User: The target is the Complex 1 LYR protein domain-containing protein from Auriculariopsis ampla: MPPMSGLQREVSALYRRALRMAARKDPAKRADWSTFVRYTFRTRAESVGPRDVGAIEYLMRQGRKQLELYEEESVRNCSVTSEMRAWDDAQRRRSPKDPQR

The starting antibody Fv is: VH: QVQLQQSGPDVVRPGVSVKISCKGSGYTFTTSDVHWVKQSHAKSLEWIGVIYTNIDLIKYNQKFKGKAAITVDKSSSTAYLELARLTSEDSAIYYCASIDYIQGKTYWGQGTSVTVSS VL: DIVLTQSPATLSVTPGDSVSLSCRASQTVSSYLHWYQQKSHESPRLLIKYAKTLDSGIPSRFSGSGSGTDFTLSINSVETEDFGMYFCQQDYESPPTFGAGTKLELK

In silico complex, binder last:
């Protein structure tokens, strides 16, 4: 198993790859995809203990499989619930940007 | 409480179609996938296909193309499996199983027995 | 399709015994191998995911090992509620496939 710093880099790389996937979607659909990516990463990250390597690796394997599916050319639309939208809107208002970090 | 409630058992004549339902409750149906699995007396479990509800994508085991049709009604949180032109080889228990993307949890329906009687 | 071969077909034991169940894949499935328990007249229940991670609520007497083509489910000190069928399942490659199962029964 990789050390915790290597695992954290893998999580970050997966997140960046997911955001790139969203950015490649049709412009009319990008907002929904981006909201879905941000929501699912945040909620799954919050669902595990920060040092629970086994749980983190499990979620990473699931996430990689899901992302491969979403990257298929035929996958164009993504359903976003009103709860996801409201959450995402609230995050953007509280922290309109966080480039300094 | 999370539930996948399937429709009740069917006994049918050869050549007809049946439609099995799988209603989800207690979790967010539209952020999950729903798989269908066949269990016959002489065989282990066979995967039929999946619907990915958040992206409206359906994939089938090639073995079941032309036999099985998977659909969903998102407003009622219900997935369906339709089996066409039934023969005695279609007699089995059919399960739905769902994976919730947000929680990472897996849920199984109770199974639906289909008996094809000549 | 990837074939999963489980052995033995039947395993007769007394409560307190420790056992190992084998699953061999016809080609590599990496670590994308899962174990299910199915008791009489019940739906399958996920035990082990990704070869060795216990699902939530599964007793620690269950463990999984292996990668690639050879996988093992171990039960340390079998209890009476453990009798039933055990299936392995791969989702490395479509279609997902299951083994034929190992029946764990009282001697």
């Amino acid at each position: 198993m990789p050390p915790m710093s290597g695992l954290q880099r893998e999580v970050s790389a997966l997140y960046r790859r997911a955001l790139r996937m969203a950015a490649r979607k049709d412009p009319a659909k990008r907002a929904d995809w981006s909201t879905f990516v941000r929501y699912t990463f945040r909620t799954r990250a919050e669902s595990v203990g920060p040092r629970d390597v086994g749980a983190i690796e499990y979620l990473m394997r699931q996430g990689r499989k899901q992302l491969e599916l979403y990257e298929e050319e035929s996958v164009r639309n993504c359903s976003v619930t009103s709860e996801m939208r409201a959450w995402d809107d609230a995050q953007r208002r509280r922290s309109p940007k966080d480039p300094q970090r | 409480q999370v539930q996948l409630q399937q429709s009740g058992p069917d006994v049918v004549r050869p050549g007809v179609s049946v439609k099995i339902s799988c209603k989800g409750s207690g979790y967010t149906f539209t952020t999950s996938d729903v798989h269908w699995v066949k269990q016959s007396h002489a065989k282990s479990l066979e995967w039929i296909g999946v619907i990915y509800t958040n992206i409206d994508l359906i994939k089938y085991n090639q073995k079941f193309k032309g036999k099985a049709a998977i659909t969903v009604d998102k407003s009622s949180s219900t997935a369906y499996l339709e089996l066409a032109r039934l023969t005695s080889e279609d007699s089995a228990i059919y399960y739905c199983a769902s994976i919730d993307y947000i929680q990472g949890k897996t849920y199984w329906g109770q199974g639906t027995s289909v008996t094809v009687s000549s | 399709d990837i074939v999963l071969t489980q052995s033995p077909a039947t395993l007769s034991v007394t409560p307190g015994d420790s056992v190992s169940l084998s699953c061999r894949a016809s080609q590599t499935v990496s670590s994308y191998l899962h174990w299910y328990q199915q008791k009489s007249h019940e739906s399958p229940r996920l035990l082990i995911k990704y070869a060795k991670t216990l699902d939530s609520g599964i007793p620690s007497r269950f463990s999984g090992s292996g990668s690639g083509t050879d996988f093992t489910l171990s039960i340390n000190s079998v209890e009476t509620e453990d009798f039933g069928m055990y299936f392995c399942q791969q989702d490395y490659e479509s279609p997902p496939t299951f083994g034929a199962g190992t029946k764990l029964e009282l001697k």

Where do they meet?

Model: Mostly along target helices, with the heavy chain around Trp33, Tyr39 and Leu69, and the light chain at Tyr58, Arg61 and Lys65. All structures and outcomes here are predictions, with no measurements behind them. Numbering is sequential within each chain, and residues without a chain label are the target's.

User: What about heavy-chain K59P with light-chain Y32F+K49Y?

Model: The original residues respectively salt-bridge Glu72, touch Lys65 and touch Tyr58. This design comes out far behind its parent, the best design so far. No reliable pose emerges to explain why.

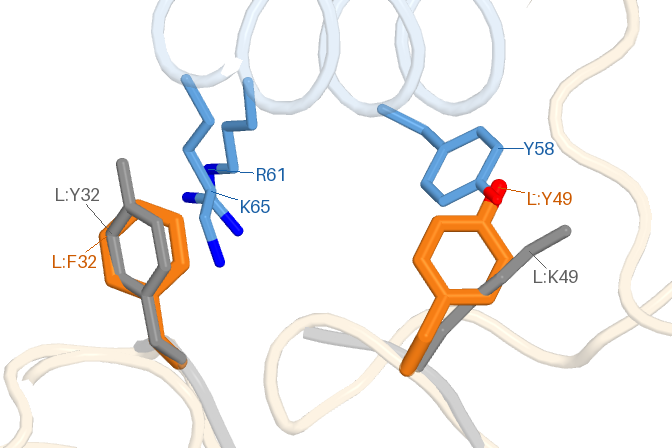
Light-chain Y32F+K49Y overlaid on the parent's pose, with old side chains gray, new ones orange, and target Tyr58, Arg61 and Lys65 blue. Only one of the repeated predictions is pictured each time, with dashes for its possible hydrogen bonds; a bond that most other predictions lack is treated as absent in the text.

User: And heavy-chain I102L?

Model: This CDR-H3 isoleucine rests against Tyr39. The replacement is predicted to be neutral. Leucine only grazes that area, suggesting snug packing there is dispensable.

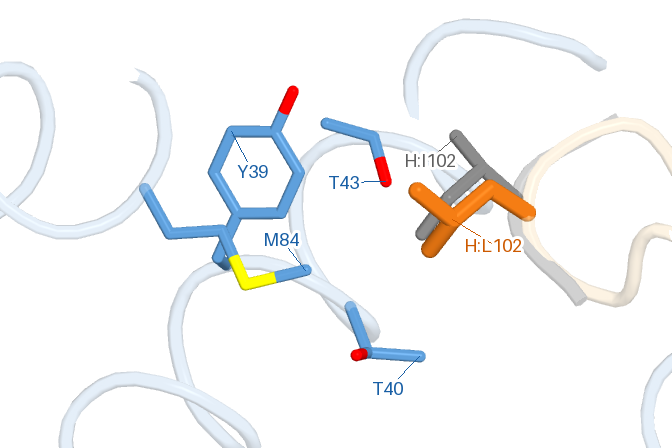
Heavy-chain I102L near Tyr39, Thr40 and Thr43.

User: Heavy-chain L57K+I99L with light-chain T53Y?

Model: The leucine touches Leu69, the isoleucine grazes Gln62, and the threonine has no steady partner. The design is a better predicted binder and becomes the parent. Heavy-chain Lys57 salt-bridges Glu72 and hydrogen-bonds to Ser74. Light-chain Tyr53 reaches from CDR-L2 across Gly54, Glu57 and Tyr58, hydrogen-bonding to Glu57. Either the charge pairing or the ring's added coverage could explain the gain.

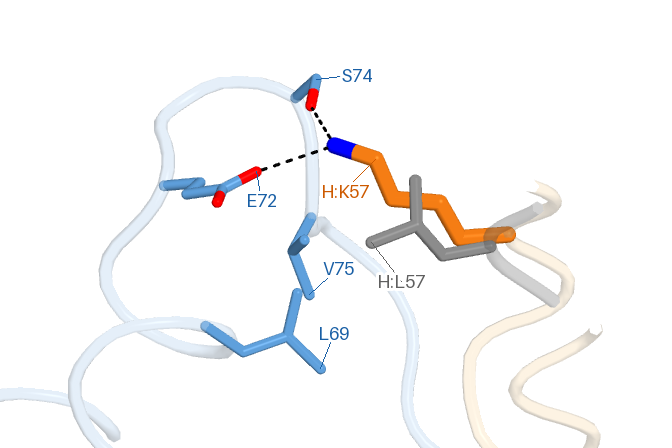
Heavy-chain L57K near Leu69, Glu72 and Ser74.

User: Heavy-chain I55L with light-chain Y32D+Y50E?

Model: The CDR-H2 isoleucine sits among Trp33, Leu69, Tyr70 and Val75, while the tyrosines cover Lys65, Tyr58 and Arg61. This comes out behind in the prediction. Leucine keeps those hydrophobic partners and both acids salt-bridge Arg61 and Lys65, perhaps without repaying the cost of shedding water.

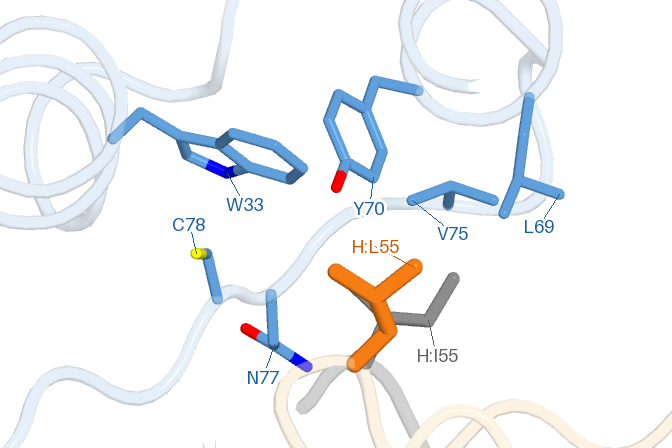
Heavy-chain I55L near Trp33, Tyr70 and Cys78.

User: Light-chain K49L alone?

Model: This framework lysine lies against Tyr58. Predicted binding is essentially unchanged. Leucine keeps the contact, so the charge seems unnecessary.

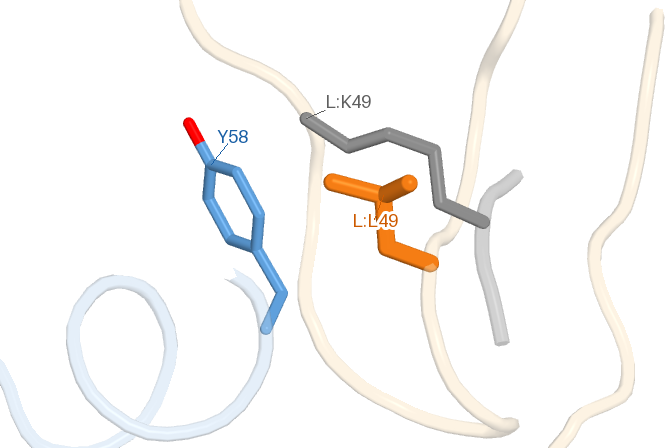
Light-chain K49L beside Tyr58.

User: Heavy-chain I55T with light-chain S31T+Y32N?

Model: The isoleucine occupies the Trp33 patch; in CDR-L1, the serine hydrogen-bonds to Arg61 and the tyrosine meets Lys65. This is a much poorer predicted binder. The Arg61 bond survives, but heavy-chain Thr55 loses Leu69 and light-chain Asn32 loses Lys65. Reduced nonpolar coverage may be responsible.

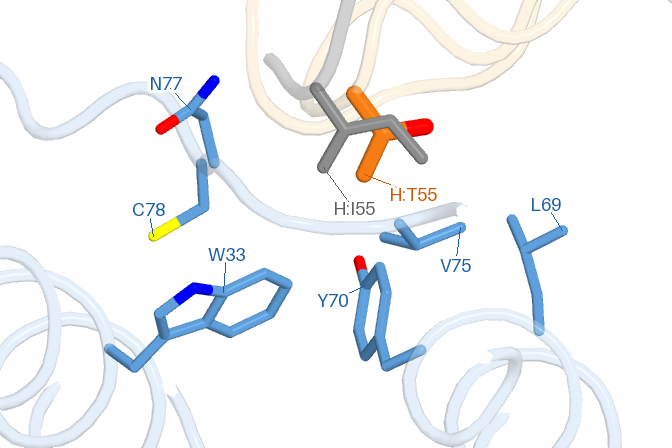
Heavy-chain I55T near Trp33, Leu69 and Val75.

User: Heavy-chain Y52F+Y101D with light-chain D91P?

Model: Heavy-chain Tyr52 touches Leu69, heavy-chain Tyr101 meets Phe36 and makes a backbone hydrogen bond with Arg44, and the aspartate engages Lys65. The combination is predicted to be deleterious. Phenylalanine keeps Leu69 and proline keeps a backbone bond with Lys65, but heavy-chain Asp101 loses the tyrosine's interactions, a possible cause.

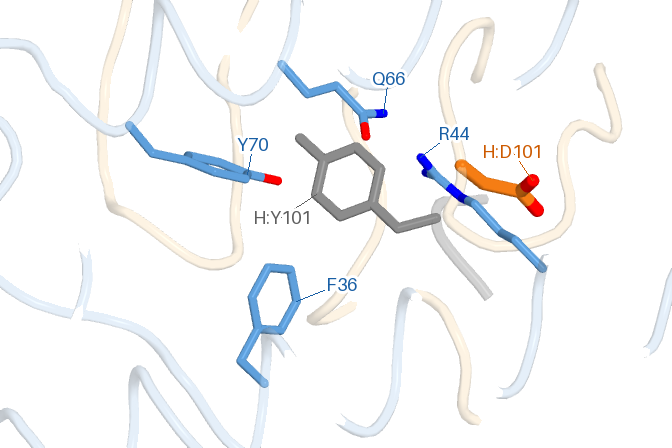
Heavy-chain Y101D near Phe36 and Arg44.

User: Heavy-chain I55V+K57F with light-chain Y53T?

Model: These positions engage the Trp33 patch, the Glu72 loop and the Glu57 region, respectively. The design falls far behind in the prediction. Valine loses Leu69, phenylalanine trades polar bonds for contact with Leu69 and Val75, and threonine finds no lasting partner. Undoing the contacts gained earlier probably contributes.

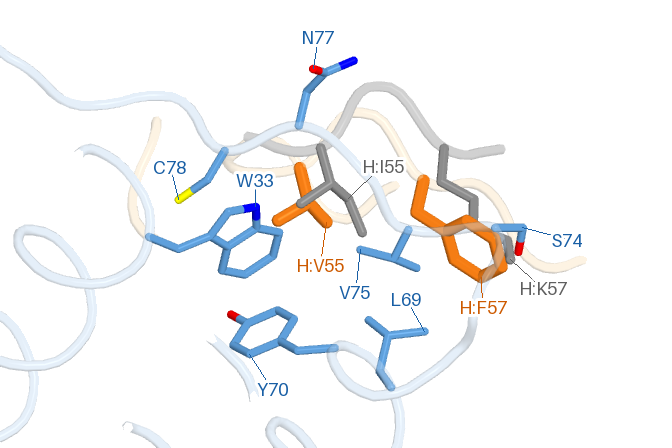
Heavy-chain I55V+K57F near Trp33, Leu69 and Val75.

User: Heavy-chain N54D+K59W with light-chain S31A?

Model: The asparagine hydrogen-bonds to Tyr70 and Ser79, the lysine pairs with Glu72, and the serine bonds to Arg61. The set is predicted to be strongly deleterious. The antibody cannot be placed with confidence, leaving the cause open.

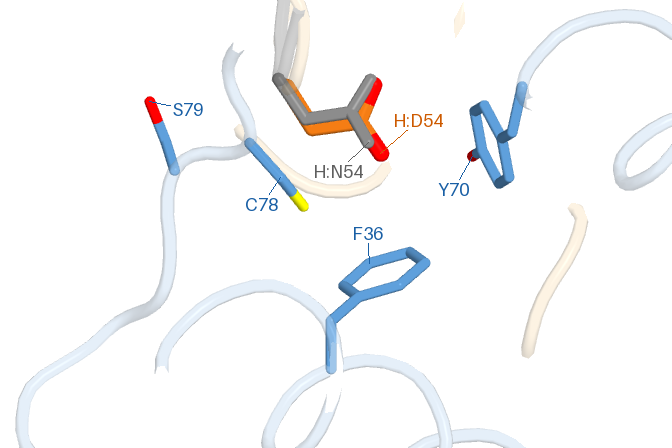
Heavy-chain N54D overlaid on the parent's pose near Tyr70 and Ser79.

User: What does light-chain Y50W do?

Model: The CDR-L2 tyrosine lies against Tyr58 and Arg61. Tryptophan gives a poorer predicted binder. It keeps these partners and adds Gln62, but light-chain Tyr53 loses its packing against Glu57, as does light-chain Asp91 against Lys65. The larger ring may disturb its neighbours.

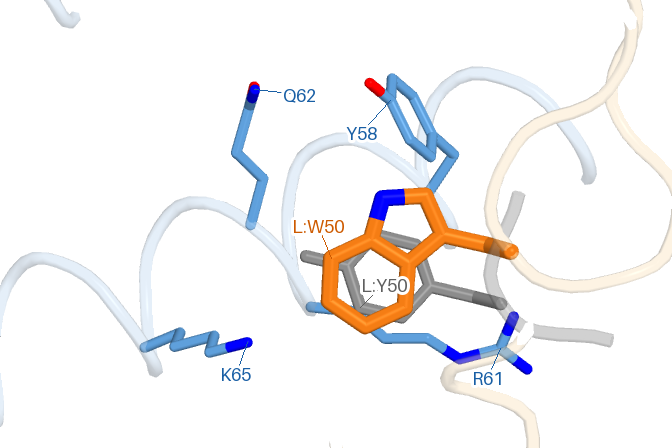
Light-chain Y50W near Tyr58, Arg61 and Gln62.

User: Heavy-chain L99Y+I102G with light-chain S31N?

Model: The leucine brushes Gln62, the isoleucine touches Tyr39 and Met84, and the serine bonds to Arg61. The prediction puts this behind. Tyrosine gains a hydrogen bond to Gln62, but asparagine merely rests against Arg61, and glycine gives up packing and may loosen CDR-H3.

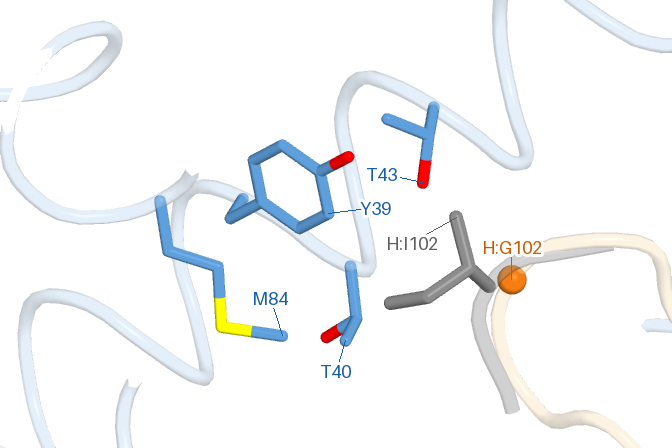
Heavy-chain I102G near Tyr39 and Met84.

User: Heavy-chain I55V+Y101L with light-chain K52S?

Model: The isoleucine covers the Trp33 patch, the tyrosine engages Phe36 and Arg44, and the lysine has no stable contact. This comes out level with the parent. Valine keeps most of the patch and leucine keeps the backbone bond with Arg44, which apparently suffices.

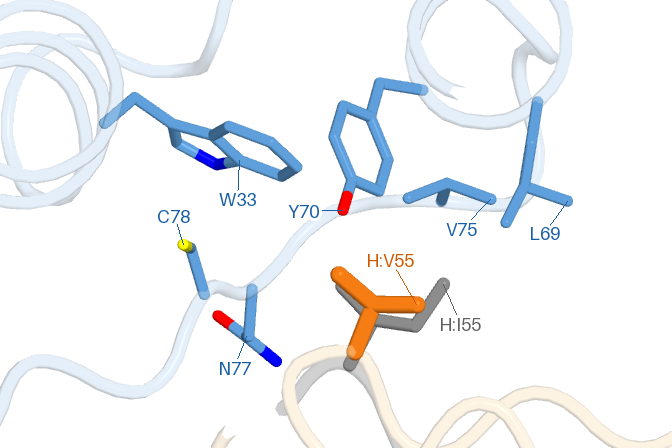
Heavy-chain I55V near Trp33, Tyr70 and Val75.

User: Heavy-chain T31V+K57Y with light-chain S31N?

Model: The threonine touches Met84, the lysine engages Glu72 and Ser74, and the serine bonds to Arg61. The predicted effect is neutral. Valine meets Phe36, tyrosine meets Leu69, and asparagine keeps the Arg61 bond. New packing may offset the lost pairing with Glu72.

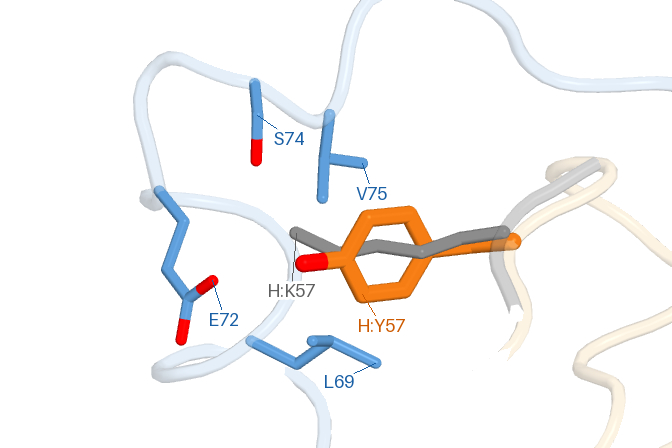
Heavy-chain K57Y near Leu69, Glu72 and Ser74.

User: Heavy-chain T53S+N54H with light-chain Y50T?

Model: The threonine skims Ser79, the asparagine bonds to Tyr70 and Ser79, and the tyrosine covers Tyr58 and Arg61. Predicted binding stays about the same. Histidine still bonds to Tyr70 and Ser79 and adds Phe36. Light-chain Thr50 makes little contact, but light-chain Asp91 now salt-bridges Arg61, possibly compensating.

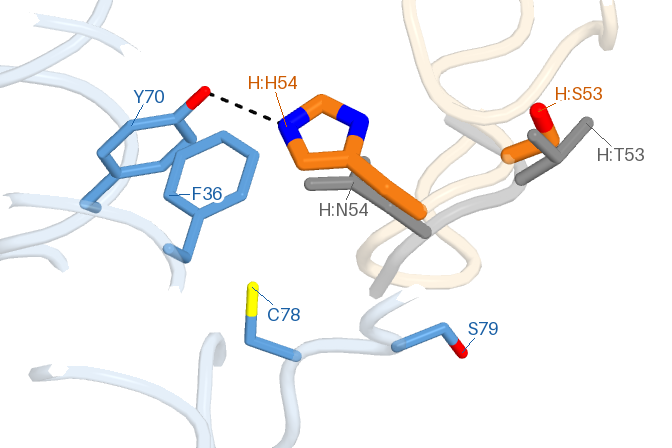
Heavy-chain T53S+N54H near Phe36, Tyr70 and Ser79.

User: Heavy-chain Y101E+G104E with light-chain Y50M?

Model: The heavy-chain tyrosine engages Phe36 and Arg44, the glycine grazes Tyr58 and Gln62, and the light-chain tyrosine covers Tyr58 and Arg61. This is a poorer predicted binder. Methionine keeps that position's partners and heavy-chain Glu104 salt-bridges Arg44, but heavy-chain Glu101 loses Phe36. Burying the acids may cost more than it returns.

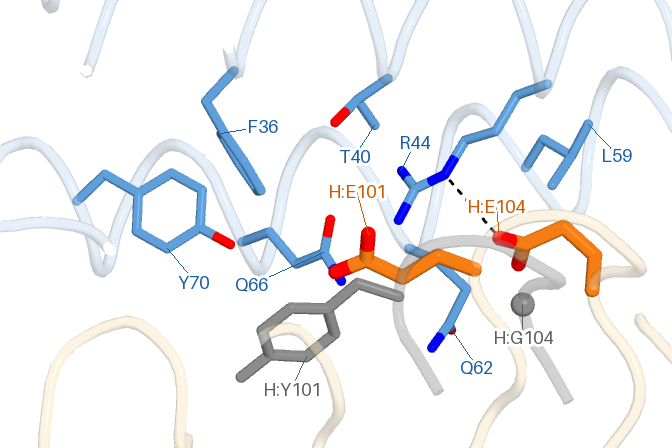
Heavy-chain Y101E+G104E near Phe36, Arg44 and Leu59.

User: How about heavy-chain T31I?

Model: This CDR-H1 threonine touches Met84. The replacement is predicted to be beneficial, and the design becomes the parent. Isoleucine keeps Met84 and reaches Phe36 and Ser79, probably because a larger nonpolar side chain better fills this hydrophobic corner.

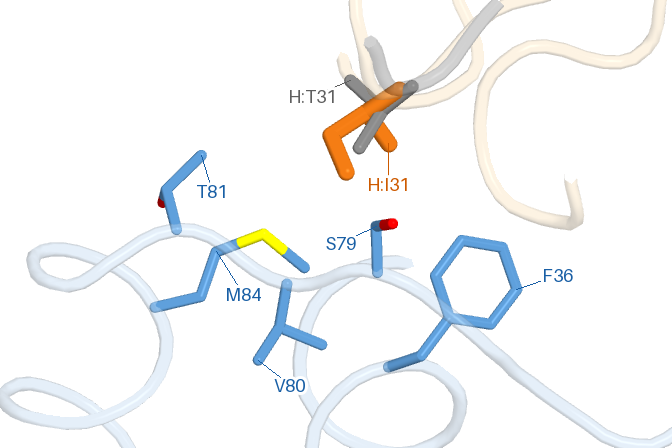
Heavy-chain T31I near Phe36, Ser79 and Met84.

User: Heavy-chain I31N+I102L with light-chain S94V?

Model: Heavy-chain Ile31 has the contacts just described, heavy-chain Ile102 meets Tyr39 and makes a backbone bond with Thr43, and the serine lacks a steady partner. The design comes out behind. Leucine shifts to Thr40, valine stays unengaged, and polar asparagine only brushes Met84, plausibly the main loss.

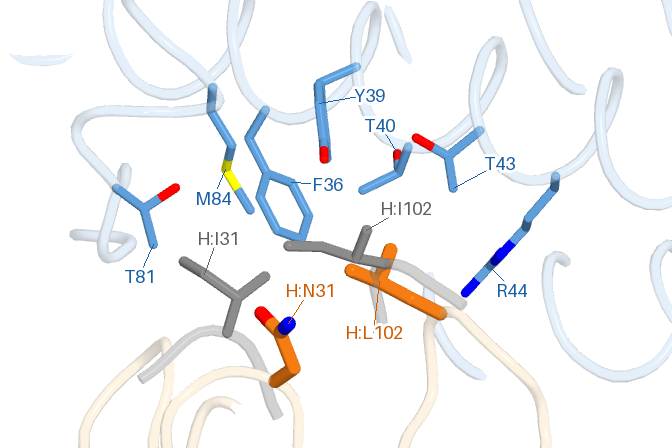
Heavy-chain I31N+I102L near Phe36, Thr40 and Met84.

User: And heavy-chain I102L alone on this parent?

Model: The isoleucine engages Tyr39 and Thr43. The replacement is predicted to be neutral, so the parent stays. Leucine retains Tyr39, which points further toward heavy-chain I31N as the previous design's problem.

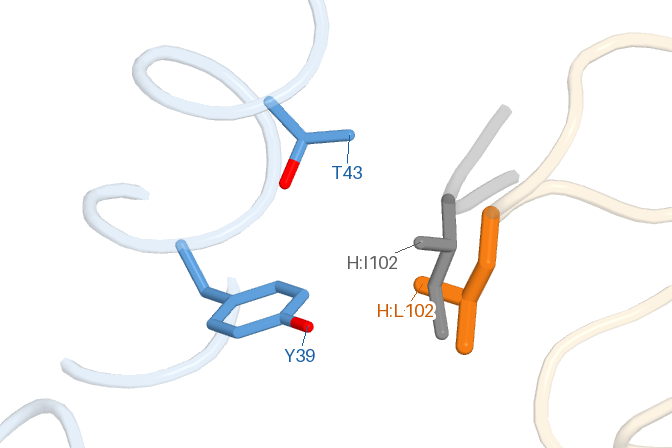
Heavy-chain I102L near Tyr39 and Thr43.

User: Which design is best overall?

Model: The one carrying heavy-chain T31I+L57K+I99L and light-chain T53Y, a far better predicted binder than the start: VH: QVQLQQSGPDVVRPGVSVKISCKGSGYTFTISDVHWVKQSHAKSLEWIGVIYTNIDKIKYNQKFKGKAAITVDKSSSTAYLELARLTSEDSAIYYCASLDYIQGKTYWGQGTSVTVSS VL: DIVLTQSPATLSVTPGDSVSLSCRASQTVSSYLHWYQQKSHESPRLLIKYAKYLDSGIPSRFSGSGSGTDFTLSINSVETEDFGMYFCQQDYESPPTFGAGTKLELK

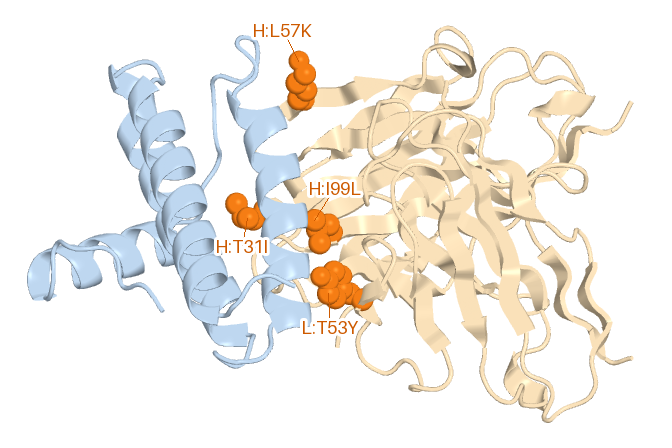
The final complex, with the target pale blue, the binder pale orange and replaced side chains as orange spheres.

User: What does this target want from a binder?

Model: The predictions favor nonpolar side chains at heavy-chain 31, between Phe36 and Met84, and heavy-chain 55, against Trp33, Tyr70 and Val75. Isoleucine at the former is the only gain shown in isolation. Around them, they favor a hydrogen-bonding residue at heavy-chain 54, lysine at heavy-chain 59 facing Glu72, and hydrophobic residues at heavy-chain 101 and 102. Light-chain tyrosines at 32, 50 and 53 suit the helix from Gly54 to Lys65. Light-chain Tyr53 and heavy-chain Lys57 arrive in the same design, so neither earns separate credit.

Avoid tryptophan at light-chain 50. With less certainty, since these come in combinations, avoid small polar residues at heavy-chain 31 or 55, glycine at heavy-chain 102, replacing heavy-chain Lys59, and adding acids near Arg44, Arg61 or Lys65, where designs fall behind in the prediction despite new salt bridges.